# Residue swaps in a nanobody against a phenylacetic acid degradation protein

Target, the phenylacetic acid degradation protein from Bacillales: MVQKPGNRVESLNAFNRLLGIRVLEETPDGARAELVVRPEFFNSMEGIVHGGVVATLLDVVMGHAAAPHQDGVQQSVTAEFKVNFLRPATGERLVAASRIVKRGRRLVVATAEAYGGDGALVAVALGTYALRGEVGR

Starting binder, a nanobody (VHH): DVQLVESGGGLVQPGGSLRLSCVASGFPVHDYRMGWVRQAPGKGLEWVSEILNEFSTSYADSVKGRFAISRDNAKNTLYLQMNRLKPEDTAVYYCARGETRRNGLAYAGQGTQVTVSS

Backbone model:
Amino acid sequence: MVQKPGNRVESLNAFNRLLGIRVLEETPDGARAELVVRPEFFNSMEGIVHGGVVATLLDVVMGHAAAPHQDGVQQSVTAEFKVNFLRPATGERLVAASRIVKRGRRLVVATAEAYGGDGALVAVALGTYALRGEVGR
Amino acid sequence: DVQLVESGGGLVQPGGSLRLSCVASGFPVHDYRMGWVRQAPGKGLEWVSEILNEFSTSYADSVKGRFAISRDNAKNTLYLQMNRLKPEDTAVYYCARGETRRNGLAYAGQGTQVTVSS
Repeated sequence: MVQKPGNRVESLNAFNRLLGIRVLEETPDGARAELVVRPEFFNSMEGIVHGGVVATLLDVVMGHAAAPHQDGVQQSVTAEFKVNFLRPATGERLVAASRIVKRGRRLVVATAEAYGGDGALVAVALGTYALRGEVGR
Repeated sequence: DVQLVESGGGLVQPGGSLRLSCVASGFPVHDYRMGWVRQAPGKGLEWVSEILNEFSTSYADSVKGRFAISRDNAKNTLYLQMNRLKPEDTAVYYCARGETRRNGLAYAGQGTQVTVSS
């Protein structure tokens, strides 16, 4: 079967592991992530992924773009993000990609998009991420 | 009524270039992740490239730096620019919508043949 190459980024975040979120790529300009859909992720309508799962995927992919993990530890925290859901999220796998809009000293603004198994754009997001300062003191 | 129609294949010498086109109907390409896969003679499907949006493209290691995926939303068309072609790039190339990794393609065209030979 067809398979994309990917540089997985290991995370110590138990919630990301619980959801099976895999970060496939991190660059200075953005990130890509995916998850495999499980029935536990459905909302009250069978086969439709809960908006909270989609939102978490978007938050993760923007945070990884803002500050790559270091030794499995997050290097940023979410200050805020907003999600607009455009279509029901369906299929066996969700994929999301983020892009840096503005990289400031302490704050990074990013956007992201999520796609369902049939390829449809199911959500867009905008978020602000606070960079952890270098530990010196 | 989703349709994908590939074109632009042909015979080319090593080092040459081709641009593949995939005209989509039944859906707007800008709202979907799209990709290219290929099948060399006697081999299985190999993922080549994917575009989620203009800022998020990805490529198989074997084609990075040589191939470029793009789209023209006004023409509802996906492209694959293939440069510095090698004999190993000989394959039928398919345009696909959606999952292109495992268990086949949700939607794909009928393919266009690319042959790289002296």

The site spans target strands bearing Arg32, Arg93, Val95, Glu113 and Tyr115, along with loop residues including Arg87, Glu92 and Gly116 to Leu121. Numbering is sequential along each chain and follows no antibody scheme. All structures and binding effects here are computed, not measured. Each round is compared with the baseline, the best design up to that point.

## Round 1

Binder Arg33 changes to Ile and Glu99 to Leu. Arg33 contacts target Val95, Tyr115 and Gly119; Glu99 hydrogen-bonds to the target backbone near Glu92.

Predicted affinity is much higher, and this becomes the baseline. In a shifted pose, Ile33 keeps the backbone bond to target Gly119, and Leu99 rests against target Arg93 and Gly117. Nonpolar packing and relief of repulsion from Glu92 may both contribute.

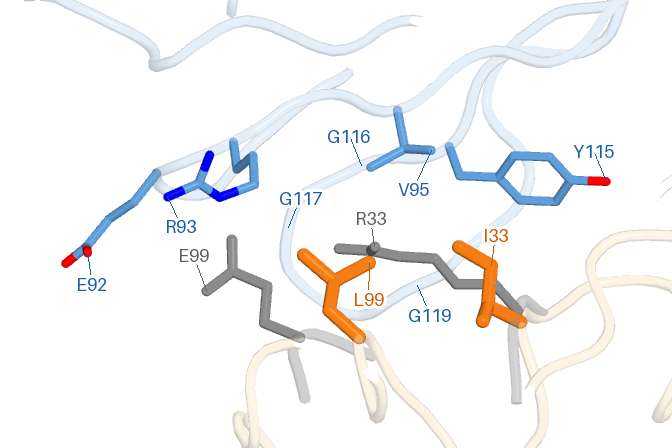
Arg33 to Ile and Glu99 to Leu, with old side chains gray, new ones orange, and target residues including Glu92, Arg93 and Tyr115 blue. The close-ups each come from a single predicted structure, whose polar contacts are dashed; a bond that most other predictions lack is treated as absent in the text.

## Round 2

The swaps are Leu99 to Asn and Arg101 to Trp. Leu99 touches target Arg93 and Gly117, while Arg101 lies near the like-charged target Arg32.

Predicted binding is reduced, so the baseline stands. Asn99 only grazes the target, Trp101 finds no lasting partner, and binder Arg102 loses its salt bridge to target Glu34. Lost packing and charge pairing are plausible causes.

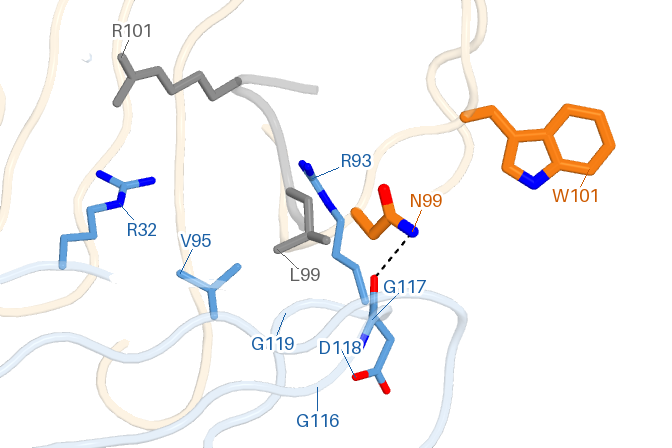
Leu99 to Asn and Arg101 to Trp, with target Arg32, Arg93 and Gly117.

## Round 3

Asn103 goes to Leu and Gly104 to Arg. Neither original binder residue consistently touches the target.

The calculation favors the pair, and both are kept. Arg104 forms a salt bridge with target Glu92, despite nearby Arg93, while Leu103 stays off the interface. The bridge may explain the gain, though neither swap is tested alone.

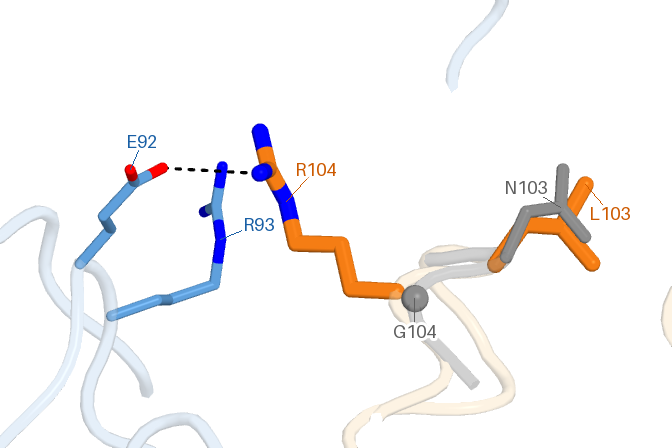
Gly104 to Arg and Asn103 to Leu, with target Glu92 and Arg93.

## Round 4

Glu54 to Leu and Leu105 to Phe alter two binder positions without persistent target contacts.

This variant is a poorer predicted binder and is dropped. Leu54 brushes target Glu113, Phe105 remains unengaged, and a backbone hydrogen bond to target Tyr115 passes from binder Leu52 to Asn53. These contacts do not clearly explain the decline.

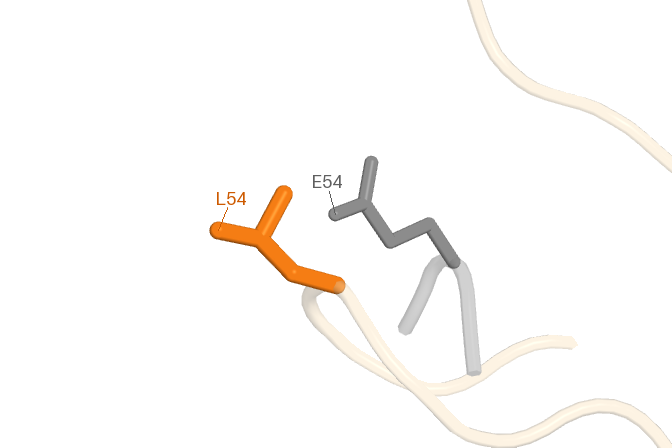
Glu54 to Leu, with no target residue near enough to draw.

## Round 5

This round combines Phe55 to Gly, Leu99 to Glu and Ala106 to Val. On the target, Phe55 touches Arg99; Leu99 touches Arg93, Val95 and Gly117; and Ala106 touches Asp118.

Predicted affinity is much lower, and the baseline holds. The binder cannot be placed reliably, so its new contacts are unknown. Disturbing several packing sites at once may be responsible.

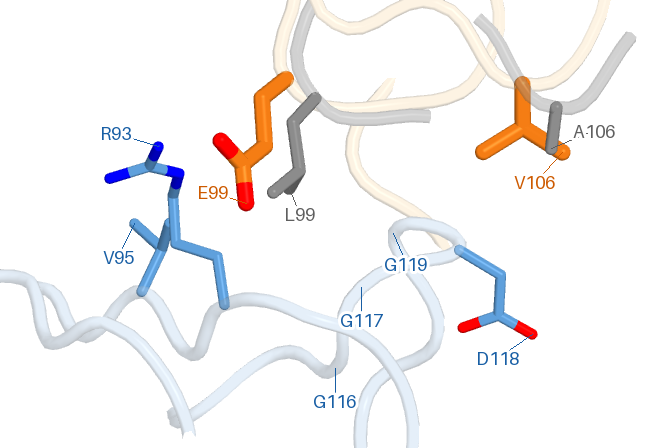
Leu99 to Glu and Ala106 to Val, with target Arg93, Val95 and Asp118.

## Round 6

Binder Tyr32 changes to Asn, Leu52 to Tyr and Phe55 to Lys. Tyr32 lies against target Gly119 and Ala120, Leu52 against target Tyr115, and Phe55 against target Arg99.

The combination is strongly disfavored by the calculation and is discarded. No dependable binding geometry emerges. Removing aromatic packing and putting lysine near a target arginine are possible liabilities.

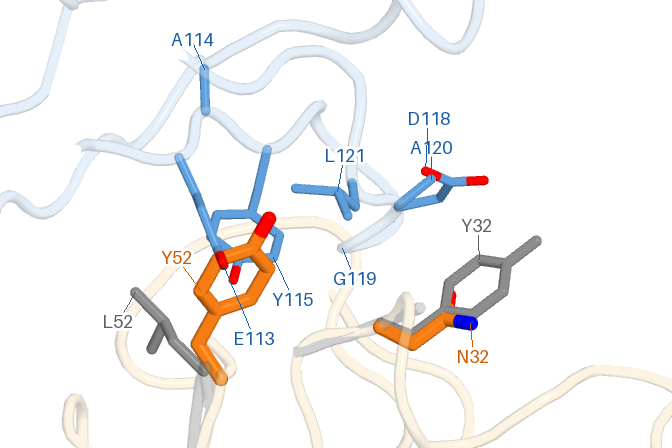
Leu52 to Tyr and Tyr32 to Asn, laid onto the baseline pose, with target Tyr115, Gly119 and Ala120.

## Round 7

The swaps are Tyr32 to Val, Ser56 to Val and Leu99 to Tyr. Tyr32 covers target Gly119 and Ala120, Ser56 skims target Ala97, and Leu99 meets target Arg93, Val95 and Gly117.

Predicted binding is greatly reduced, and none is kept. The pose is uncertain. Valine may be too short at position 32, or tyrosine too bulky at 99.

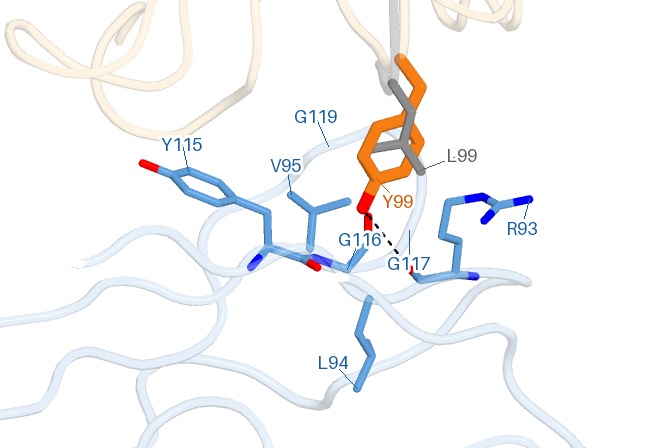
Leu99 to Tyr, with target Arg93, Val95 and Gly117.

## Round 8

Asn53 goes to Ala, Glu54 to Leu and Phe55 to Gly. Asn53 hydrogen-bonds to target Glu113, Glu54 has no regular partner, and Phe55 contacts target Arg99.

Predicted binding is improved, and all three enter the baseline. Ala53 nestles against target Tyr115 and Leu121, taking over the backbone bond to Tyr115 from binder Leu52. Leu54 meets target Glu113, while Gly55 makes no lasting contact. Leu54 and Gly55 each appeared in a disfavored variant, so the gain may reflect Ala53 or the loop's combined fit.

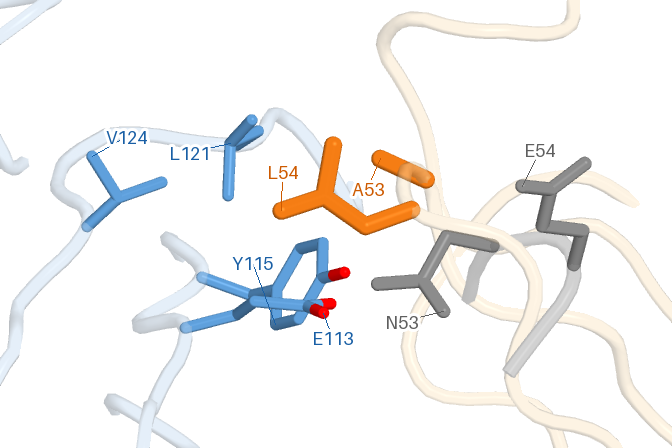
Asn53 to Ala and Glu54 to Leu, the old binder laid onto the new pose, with target Glu113, Tyr115 and Leu121.

## Round 9

Arg102 to Phe accompanies Ala106 to Asp. Arg102 forms a salt bridge with target Glu34, and Ala106 touches target Asp118.

Predicted affinity is lower, leaving the baseline in place. Phe102 contacts target Leu24 instead, Asp106 sits against Asp118, and binder Arg97 loses its bonds to that aspartate. Broken salt bridges and adjacent acids probably outweigh the new packing.

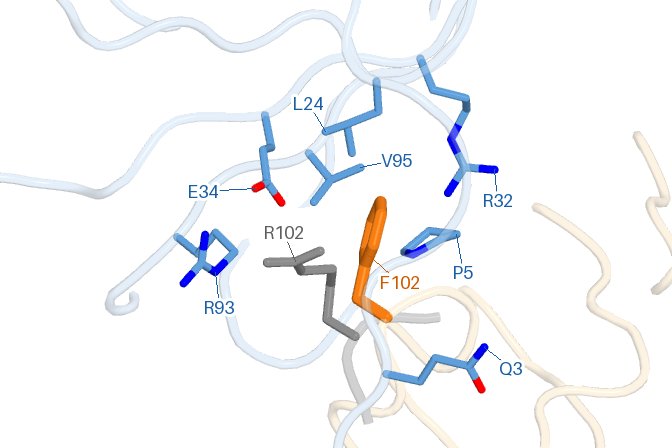
Arg102 to Phe, with target Leu24, Glu34 and Arg93.

## Round 10

Binder Tyr32 changes to His and Leu52 to Phe. The tyrosine contacts target Gly119 and Ala120, and the leucine target Tyr115.

The result is a much poorer predicted binder and is set aside. His32 keeps the same partners, and Phe52 additionally reaches target Arg32 and Ala97. However, binder Arg101 and Arg104 lose packing against target Arg32 and Arg93, respectively, hinting that the larger ring unsettles the interface.

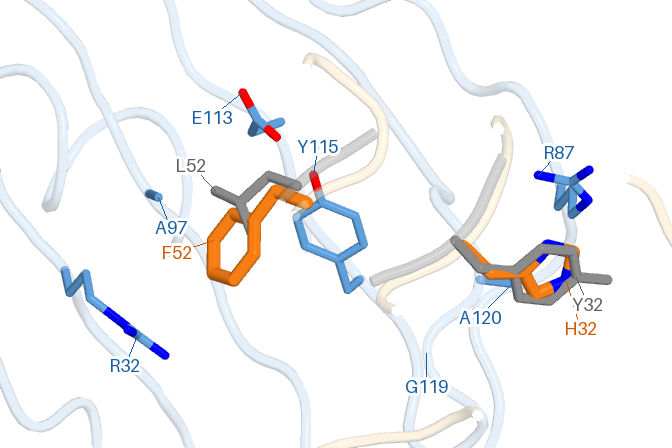
Leu52 to Phe and Tyr32 to His, with target Arg32, Ala97, Tyr115 and Gly119.

## Round 11

Ala53 to Leu and Gly98 to Ala enlarge two binder residues. Ala53 adjoins target Tyr115 and Leu121, while Gly98 lightly contacts target Asp118 and Gly119.

The calculation strongly disfavors the pair, and neither is retained. No reliable complex is obtained, perhaps because one or both sites lack room for extra atoms.

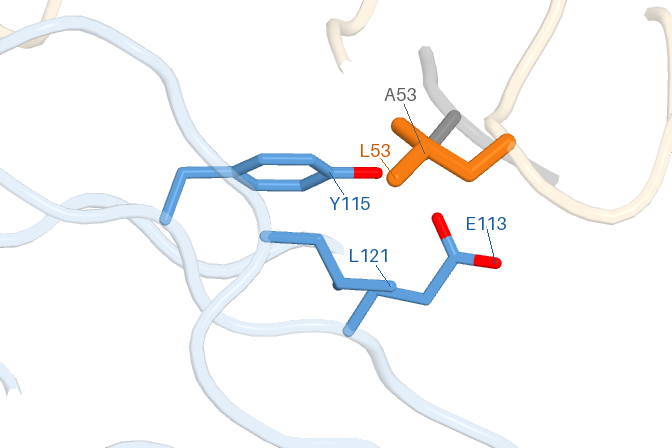
Ala53 to Leu, with target Glu113, Tyr115 and Leu121.

## Round 12

The swaps are Tyr32 to His, Ile33 to Val and Leu52 to Tyr. Together, the original residues cover target Tyr115, Gly119 and Ala120.

Predicted binding is sharply reduced, so the baseline stays. His32 and Val33 preserve their positions' contacts, and Tyr52 adds target Arg32, Val95 and Ala97. Binder Glu50 loses its salt bridge to target Arg32, again suggesting that a ring at 52 displaces useful interactions, although His32 is also shared with round 10.

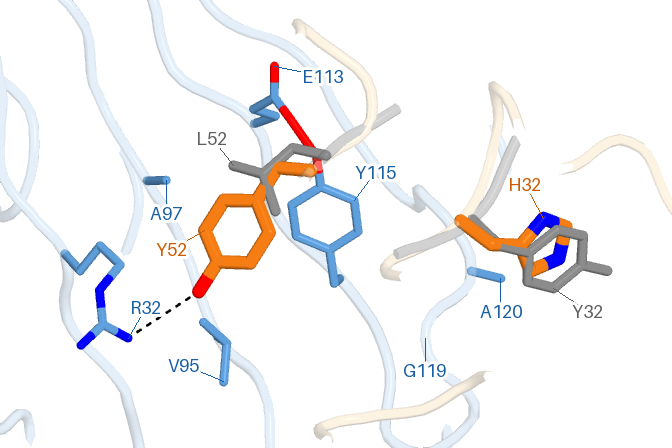
Leu52 to Tyr and Tyr32 to His, with target Arg32, Val95, Tyr115 and Ala120.

## Round 13

Tyr32 goes to Leu, Ile33 to Leu and Gly98 to Lys. All three binder residues border target Gly119, to which Ile33 makes a backbone hydrogen bond.

Predicted affinity is far lower, and the swaps are dropped. The binder's placement is unresolved. Changed shapes, including a long lysine replacing glycine, may prevent close approach to the target loop.

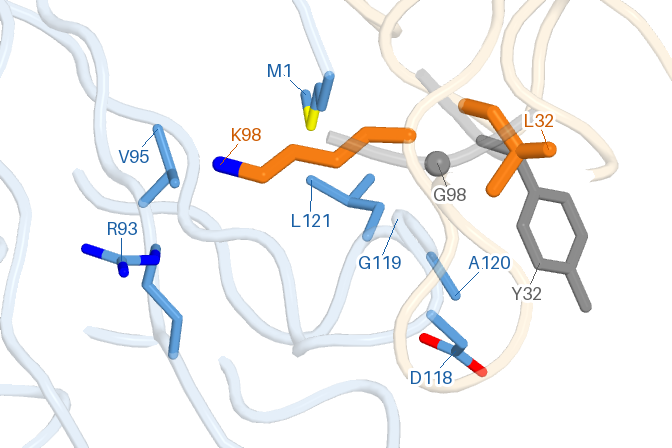
Tyr32 to Leu and Gly98 to Lys, with target Asp118, Gly119 and Ala120.

## Round 14

Leu99 to Glu and Arg102 to Asp introduce two acids. Leu99 contacts target Arg93, Val95 and Gly117, and Arg102 pairs with target Glu34.

This much poorer predicted binder is not carried forward. The pose moves: Glu99 only skims the target loop, Asp102 meets target Met1 and Gln3, and binder Ile33 loses its bond to target Gly119. Lost nonpolar packing and charge reversal near Glu34 are likely contributors.

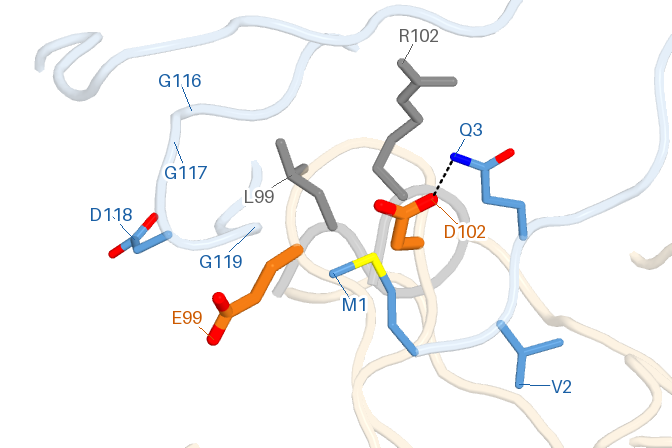
Arg102 to Asp and Leu99 to Glu, with target Met1, Gln3 and Gly117.

## Round 15

Binder Asp31 changes to Ile and Leu99 to Tyr. Asp31 makes a salt bridge to target Arg87 and a backbone bond to target Leu121; Leu99 rests on target Arg93, Val95 and Gly117.

Predicted binding is greatly reduced, and the baseline remains. No trustworthy pose results. Isoleucine cannot form the salt bridge, and Tyr99, as in round 7, may be oversized.

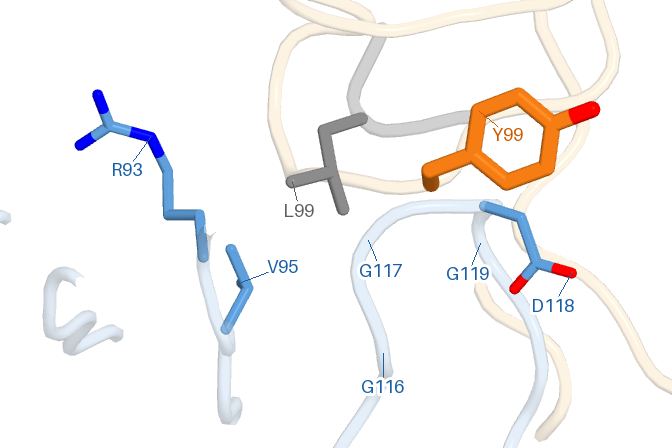
Leu99 to Tyr, laid onto the baseline pose, with target Arg93, Val95 and Gly117.

## Round 16

Ile33 to Leu is paired with Leu54 to Tyr. Ile33 touches target Tyr115 and Gly119, and Leu54 touches target Glu113.

The pair is strongly disfavored by the calculation and is not adopted. Leu33 keeps the backbone bond but trades packing at Gly119 for target Val95, while Tyr54 adds target Leu121 and Val124. Binder Leu99 loses contact with target Arg93 and Val95, possibly through competition with Leu33.

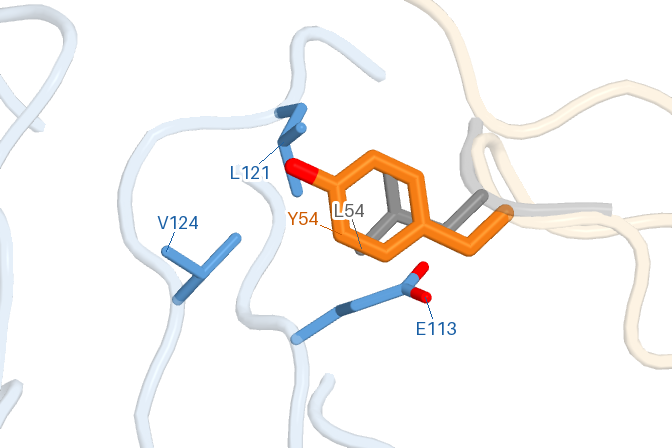
Leu54 to Tyr, with target Glu113, Leu121 and Val124.

## Final design and target preferences

The best design, reached in round 8, is a far better predicted binder than the start. It carries Arg33 to Ile, Asn53 to Ala, Glu54 to Leu, Phe55 to Gly, Glu99 to Leu, Asn103 to Leu and Gly104 to Arg.

Final sequence: DVQLVESGGGLVQPGGSLRLSCVASGFPVHDYIMGWVRQAPGKGLEWVSEILALGSTSYADSVKGRFAISRDNAKNTLYLQMNRLKPEDTAVYYCARGLTRRLRLAYAGQGTQVTVSS

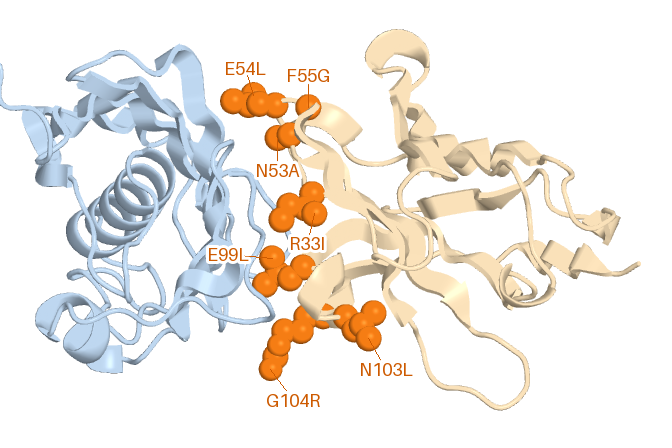
The final complex, with target pale blue, binder pale orange, and side chains that differ from the start as orange spheres.

The predictions favor a closely fitted, largely nonpolar center. Binder Tyr32 and Ile33 cover the target loop around Gly119, aliphatic Leu52 and small Ala53 meet target Tyr115, Leu54 lies against target Glu113, and Leu99 fits against target Arg93, Val95 and Gly117. Backbone hydrogen bonds from binder positions 31, 33 and 53 support this packing.

Around that center they favor complementary charges: binder Asp31 and Glu50 pair with target Arg87 and Arg32, and binder arginines 97, 101, 102 and 104 with target Asp118, Glu25, Glu34 and Glu92, respectively.

Because swaps always come in groups, individual preferences remain inferences. The predictions argue against replacing Tyr32, leucine at 33, rings at 52, added bulk at 53 or 98, polar or aromatic residues at 99, and removing the positive charge at 102. Larger side chains that gain contacts at their neighbors' expense are repeatedly disfavored.